Interviewer: The target is a Chamaesiphon response regulator with a CheY-like receiver domain and a winged-helix DNA-binding domain. The portion modelled is: MKKILIVEDSPSERDLITLYLKNNNYQVISTDNAEDGMELAANQQPDAIVTDITMEGINGFEFCRLLKAYPDTSQIPIIACTARDRDLDRFWGQKQGMDIYITKPYSEQELVTAIESIIK

The starting design is a 79-residue minibinder: NPSSLGSEESRRRLAAALKKLLPILKAFDKSVYKREMRIAEEEGDEESGFYMILREAVEDPEFVREIIPEIEAELKKLQ

Computed backbone of the complex, before any changes:
Amino acid sequence: MKKILIVEDSPSERDLITLYLKNNNYQVISTDNAEDGMELAANQQPDAIVTDITMEGINGFEFCRLLKAYPDTSQIPIIACTARDRDLDRFWGQKQGMDIYITKPYSEQELVTAIESIIK
Amino acid sequence: NPSSLGSEESRRRLAAALKKLLPILKAFDKSVYKREMRIAEEEGDEESGFYMILREAVEDPEFVREIIPEIEAELKKLQ
Repeated sequence: MKKILIVEDSPSERDLITLYLKNNNYQVISTDNAEDGMELAANQQPDAIVTDITMEGINGFEFCRLLKAYPDTSQIPIIACTARDRDLDRFWGQKQGMDIYITKPYSEQELVTAIESIIK
Repeated sequence: NPSSLGSEESRRRLAAALKKLLPILKAFDKSVYKREMRIAEEEGDEESGFYMILREAVEDPEFVREIIPEIEAELKKLQ
């Protein structure tokens, strides 16, 4: 069973993403901040990470950069989710190592398709 | 990644944004970056990729030297 780490500071969004992924036979680990996300990624070795970009403290761009900087977590594929699609957000996210960029609102199928495309 | 870009309009808008950003970075001057960041803050844009790139440029001068050729390469790809 594939394991997905969710990093999302909105409880309702975390619950929704969790429901979507469990409906599709994923094991889910979730947290509301990037600092705990770093520890969970290293210790739990998820098959992919779904992260919000807009977070207090370490934001999603910085989170991605940190994950890619450490050998233990650098190969974990990253899906970014954001409420908006600004012209440079995709460029910056891709430079930080994000593999897929999804704009809210997204459907269950959009999220699952994105995960399937990066997990083998 | 070409498959992650949306329409041709999205490609044009990205190219235009990168063309605006490039001369700002090439100033190699933190005060220029900070001025642009303040403008973005006043417009409510402090969580955009534009803002984040400038914030990184303020914090890490080597990042500026590294990102400029990457922006130039991306512009070439978007043609």

How does it sit?

Designer: Binder helices 1, 3 and 4 gather around the target's L88, F91 and W92. Salt bridges surround that hydrophobic patch, joining binder R13 to target D87, binder D45 to target R84 and R86, and binder R55, E56 and E70 to target E62, R65 and K95, respectively. The structures are predictions, and every binding outcome comes from scoring their interfaces rather than from measurement.

Interviewer: With that design as the baseline, does R55→E gain or lose affinity?

Designer: Neither; predicted affinity is about the same. The arginine in binder helix 3 pairs with target E62, whereas the glutamate finds no lasting partner. That salt bridge seems dispensable. The baseline stays.

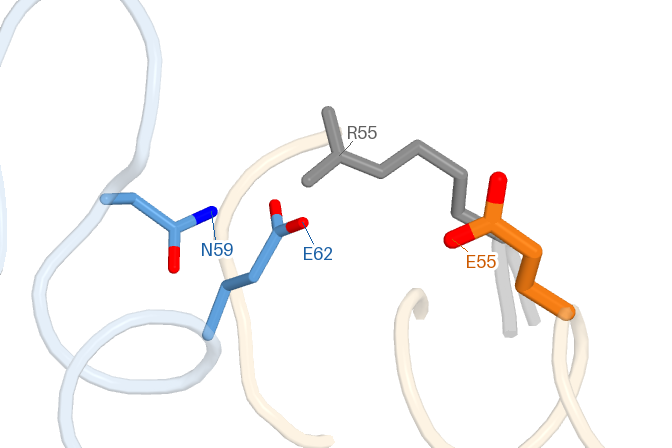
R55→E near target N59 and E62, with the old side chain gray, the new one orange and target residues blue. Dashes in these pictures mark polar contacts in a single prediction; the text counts only contacts that most of the models share.

Interviewer: What happens to binding with F50→A and R55→K?

Designer: It is predicted to stay level, so neither is kept. In helix 3, alanine still touches target L88, suggesting the ring is unnecessary. Lysine retains the positive charge but misses target E62, and binder E56 also loses its bridge to target R65.

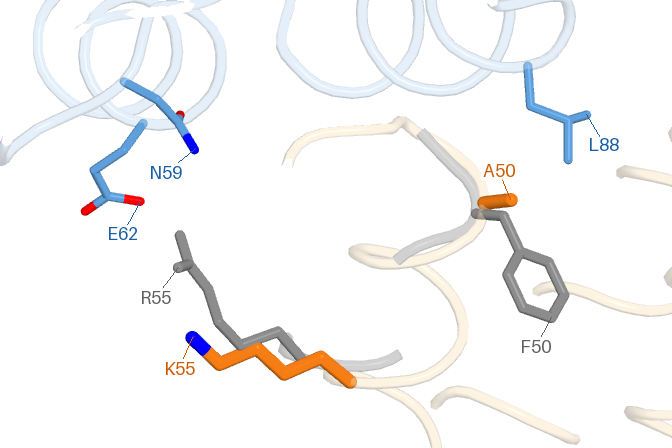
F50→A and R55→K, with target N59, E62 and L88.

Interviewer: Sum up the effect of F50→I with E56→L.

Designer: Reduced binding is predicted, and both are dropped. In the baseline, these helix 3 residues meet target L88 and R65, but the mutant has no reliable placement. Leucine cannot form a salt bridge, although the previous mutant lost that bridge harmlessly, so the cause is unclear.

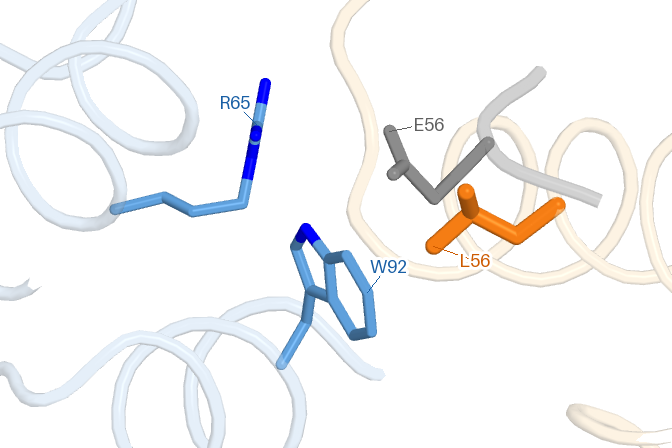
E56→L, with target R65 and W92.

Interviewer: Does affinity rise or fall with R13→L and F63→V?

Designer: Predicted affinity falls, and the baseline stands. Helix 1 gives up the charge that pairs with target D87, and helix 4 gives up a ring resting on target W92. Either could matter, but the resulting arrangement is too uncertain to read contacts from.

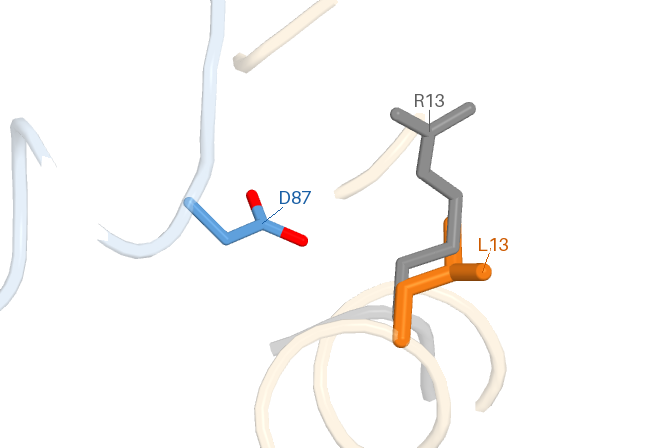
R13→L beside target D87.

Interviewer: What becomes of binding with M52→F and E70→R?

Designer: It is expected to deteriorate, again without a dependable pose, so neither goes forward. A rigid ring replaces the flexible helix 3 methionine against target F61 and W92. In helix 4, a positive charge replaces the glutamate paired with target K95. Crowding and repulsion are both plausible, and I cannot separate them.

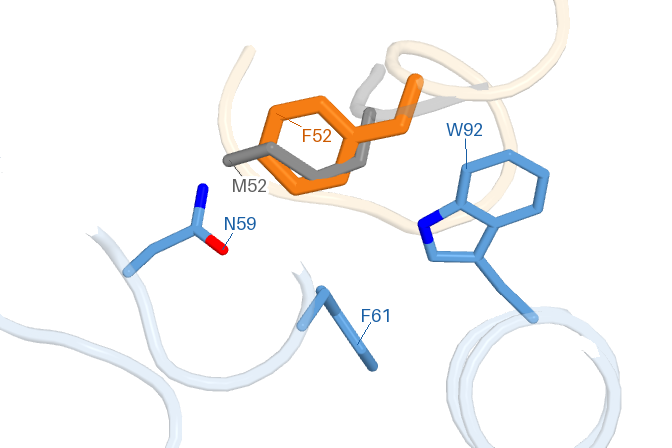
M52→F among target N59, F61 and W92.

Interviewer: And the consequence of E47→K?

Designer: Essentially unaltered binding, by prediction. The binder's loop glutamate lies against target T54. Lysine instead hydrogen-bonds to the backbone of target M55 and pairs with the target's own E56, while binder I53 picks up target L88. The loop apparently finds partners with either charge. The baseline is unchanged.

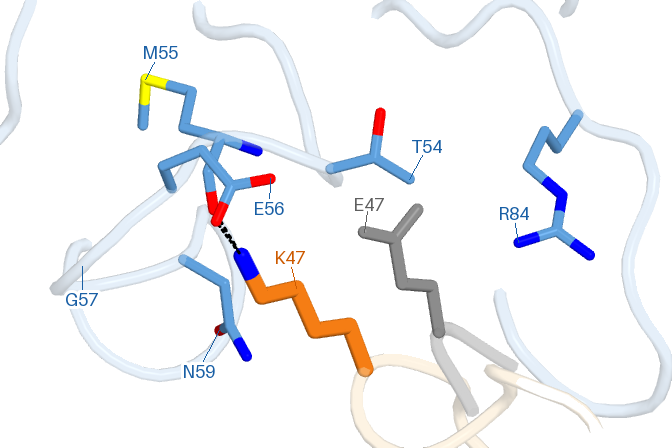
E47→K, with target T54, M55, E56 and R84.

Interviewer: Is affinity gained or lost with L21→M and E47→D?

Designer: It is predicted to be gained, and this mutant becomes the baseline. Methionine in helix 1 touches target L88, just as leucine does. The shorter aspartate keeps the contact with target T54, adds a hydrogen bond to it, and engages target R86 through a salt bridge and a backbone hydrogen bond. The visible change is in the loop, but the credit belongs to the pair.

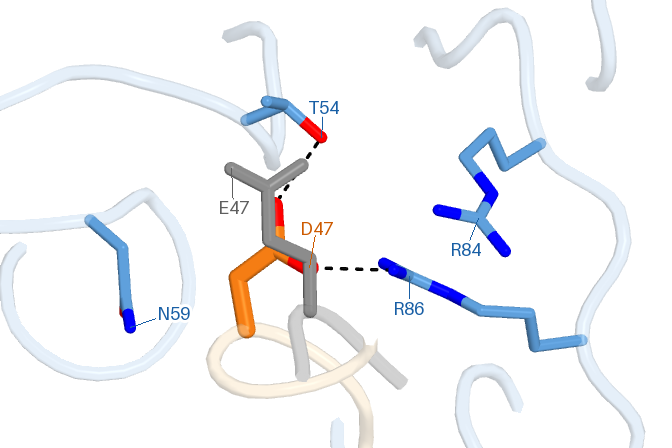
E47→D, with target T54, R84 and R86.

Interviewer: What does S4→D do to binding?

Designer: Predicted binding holds level, so the serine stays. Neither side chain in this N-terminal loop makes lasting contact with the target. Binder M52 gains a contact with target E62, to no evident benefit.

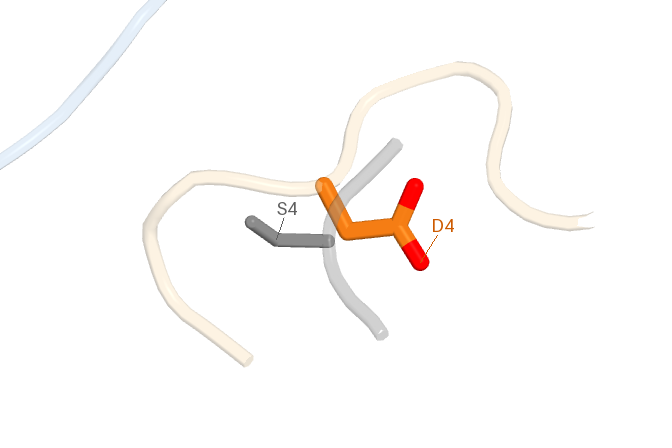
S4→D, with no target residue close enough to draw.

Interviewer: How would you summarise L5→F with G49→A?

Designer: Enhanced binding is predicted, and both enter the baseline. Binder position 5, in the N-terminal loop, stays clear of the target. In helix 3, glycine offers only a backbone hydrogen bond to target D89. Alanine keeps that and nestles among target F61, L88, D89 and W92, so its methyl group plausibly fills a small hollow, though it is not tested alone.

The pose also shifts. Binder S10 hydrogen-bonds to target D87, and binder L14 reaches target D87 and F91. Meanwhile, binder L18 leaves target L88, and binder D47 loses its hydrogen bonds to target T54 and R86.

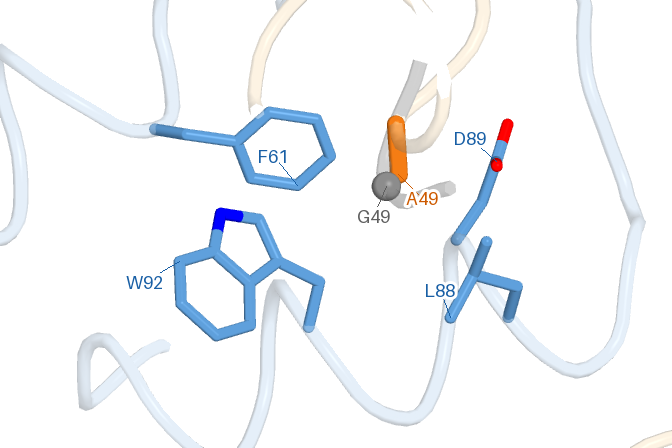
G49→A among target F61, L88, D89 and W92.

Interviewer: Do L14→V and A49→V gain or lose affinity?

Designer: They lose predicted affinity and are discarded. Both valines keep their neighbours: target D87, L88 and F91 for binder position 14, and the four-residue hollow for position 49. However, the backbone hydrogen bond to target D89 disappears, as does binder F63's contact with target W92. Binder E74 gains a bridge to target K95, but binder K77 brings a like charge near it. The branched valine may be too bulky for the hollow, or too short to replace leucine in helix 1.

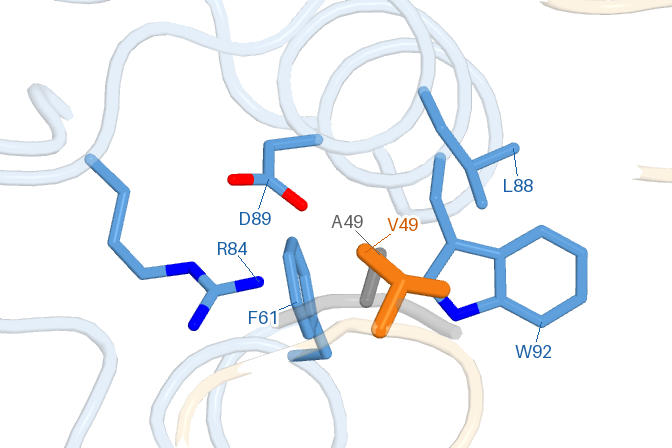
A49→V, with target F61, L88, D89 and W92.

Interviewer: What happens to binding with D47→E?

Designer: It is expected to stay about level, and aspartate is retained. In the current pose, this loop aspartate touches target T54 and bridges to target R84, while glutamate keeps only the T54 contact. So aspartate seems inessential here, which is a reason for caution about crediting it with the earlier gain.

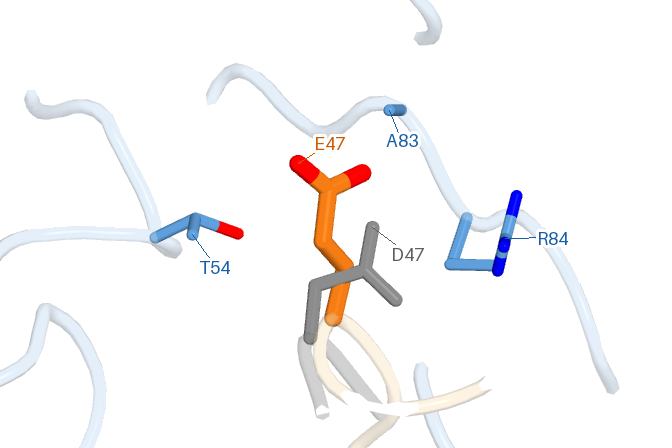
D47→E, with target T54, A83 and R84.

Interviewer: What is the upshot of L14→I with E56→W?

Designer: Greatly reduced binding is predicted, so the baseline stands. Isoleucine in helix 1 keeps target D87 but loses L88 and F91, and binder S10 and A17 lose contacts too. Tryptophan in helix 3 lies against target E62, R65 and W92 and hydrogen-bonds to E62, but gives up the salt bridge to R65. A loosened helix 1 may outweigh those new contacts, though either mutation could be responsible.

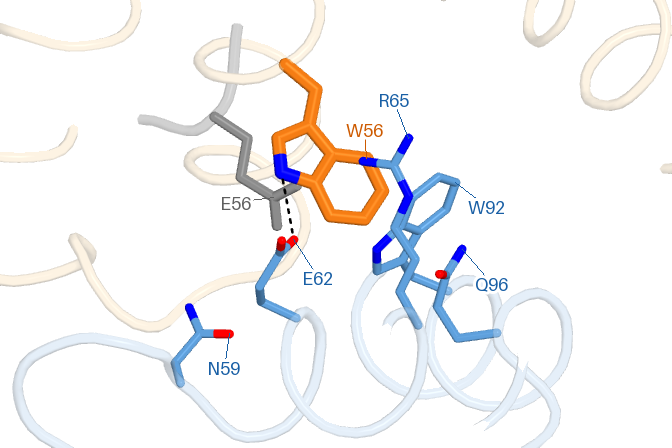
E56→W, with target E62, R65 and W92.

Interviewer: Does L18→M raise or lower affinity?

Designer: It lowers predicted affinity sharply and is not kept. Both side chains touch target F91, but the pose moves. Binder S10, R13 and L14 all lose contacts with target D87, while new ones form, including binder A17 with target D87 and binder M52 with target W92. I infer that leucine's shape helps seat helix 1 in a way the longer, more flexible methionine does not.

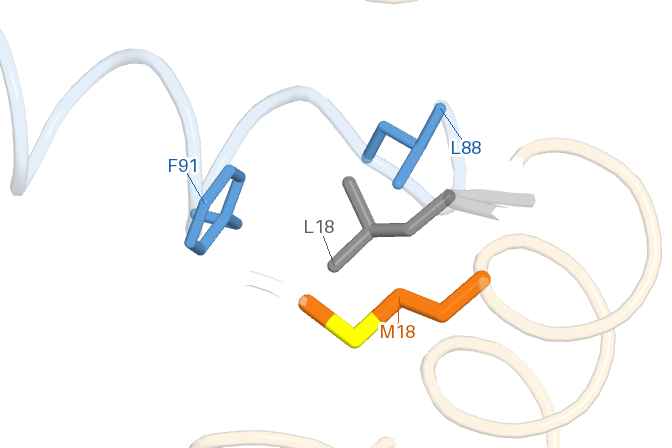
L18→M beside target L88 and F91.

Interviewer: How does binding respond to M52→D?

Designer: It is predicted to improve, giving a new baseline. The helix 3 methionine lies against target I53, T54, N59 and F61. Aspartate keeps F61, touches and hydrogen-bonds to target W92, and forms a salt bridge with target R65. A short carboxylate seems well suited to this spot, where an indole NH and an arginine both offer partners. Binder E56 also stops sitting close to the like charge of target E62, although binder R55 now approaches target R65.

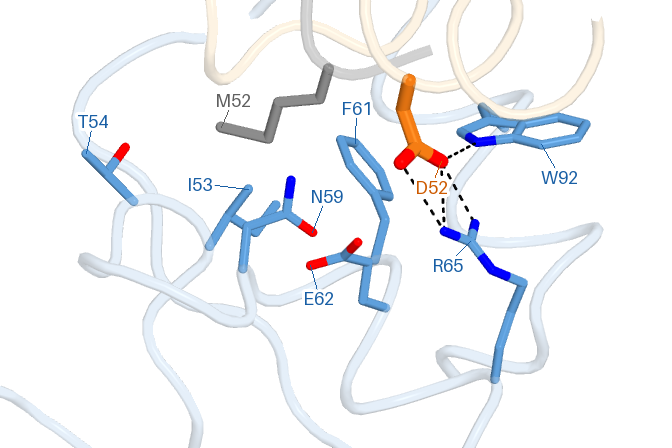
M52→D, with target F61, R65 and W92 among its neighbours.

Interviewer: Summarise the effect of F50→E.

Designer: Enhanced binding is predicted, and the mutation joins the baseline. The helix 3 phenylalanine only grazes target L88 in this pose, whereas glutamate rests against it. Yet the new charge sits near the negative target D89, and binder G44 loses a backbone hydrogen bond to target R84. The contacts do not really explain this gain.

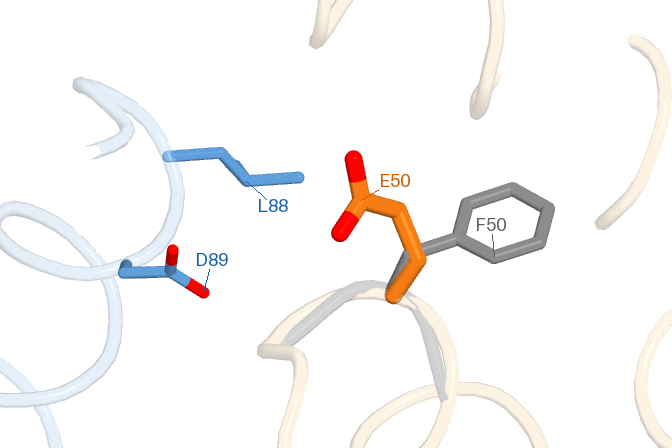
F50→E beside target L88 and D89.

Interviewer: Is affinity gained or lost with F5→R and E70→Q?

Designer: Neither, by prediction, so the baseline stays. Binder position 5 remains away from the target with either side chain. In helix 4, glutamine replaces the salt bridge to target K95 with a hydrogen bond, suggesting that a neutral polar partner can suffice.

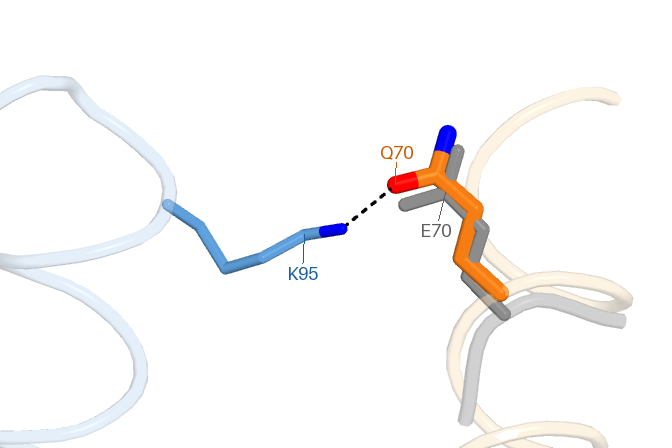
E70→Q beside target K95.

Interviewer: Which design comes out best overall?

Designer: The one carrying L5→F, L21→M, E47→D, G49→A, F50→E and M52→D. Its predicted binding is far better than the starting design's, and its interface is modelled with confidence. Its sequence is: NPSSFGSEESRRRLAAALKKMLPILKAFDKSVYKREMRIAEEEGDEDSAEYDILREAVEDPEFVREIIPEIEAELKKLQ

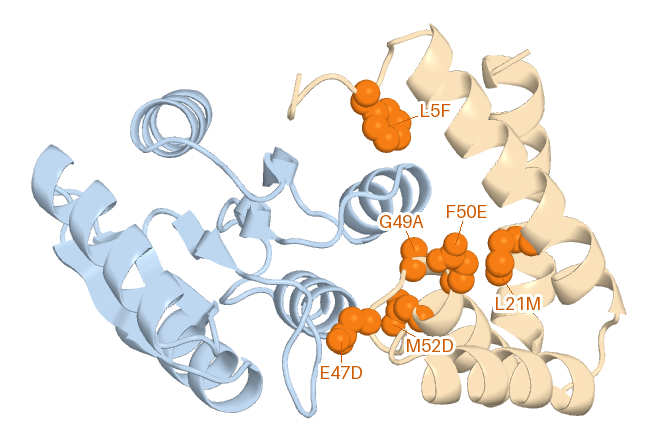
The final complex, with the target pale blue, the binder pale orange and side chains that differ from the start shown as orange spheres.

Interviewer: So what does this target want from a binder?

Designer: The predictions favor hydrophobic cover for target L88, F91 and W92, supplied largely by binder L14, A17, L18, I53, F63 and I67. They favor leucines at 14 and 18, with binder S10 and R13 holding target D87. Helix 3 does best with a small alanine at 49, whose backbone bonds to target D89, an aspartate at 52 to engage target R65 and W92, and, for less clear reasons, glutamate at 50. At the edge, binder E56 pairs with target R65, and glutamate or glutamine at 70 serves target K95. Binder positions 4, 5, 47 and 55 look tolerant.

The clearest thing to avoid is methionine at 18. The predictions also disfavor beta-branched residues at 14, 49 and 50, hydrophobic replacements at 13 and 56, phenylalanine at 52, valine at 63 and arginine at 70, though each of those warnings comes from a double mutant and is less certain.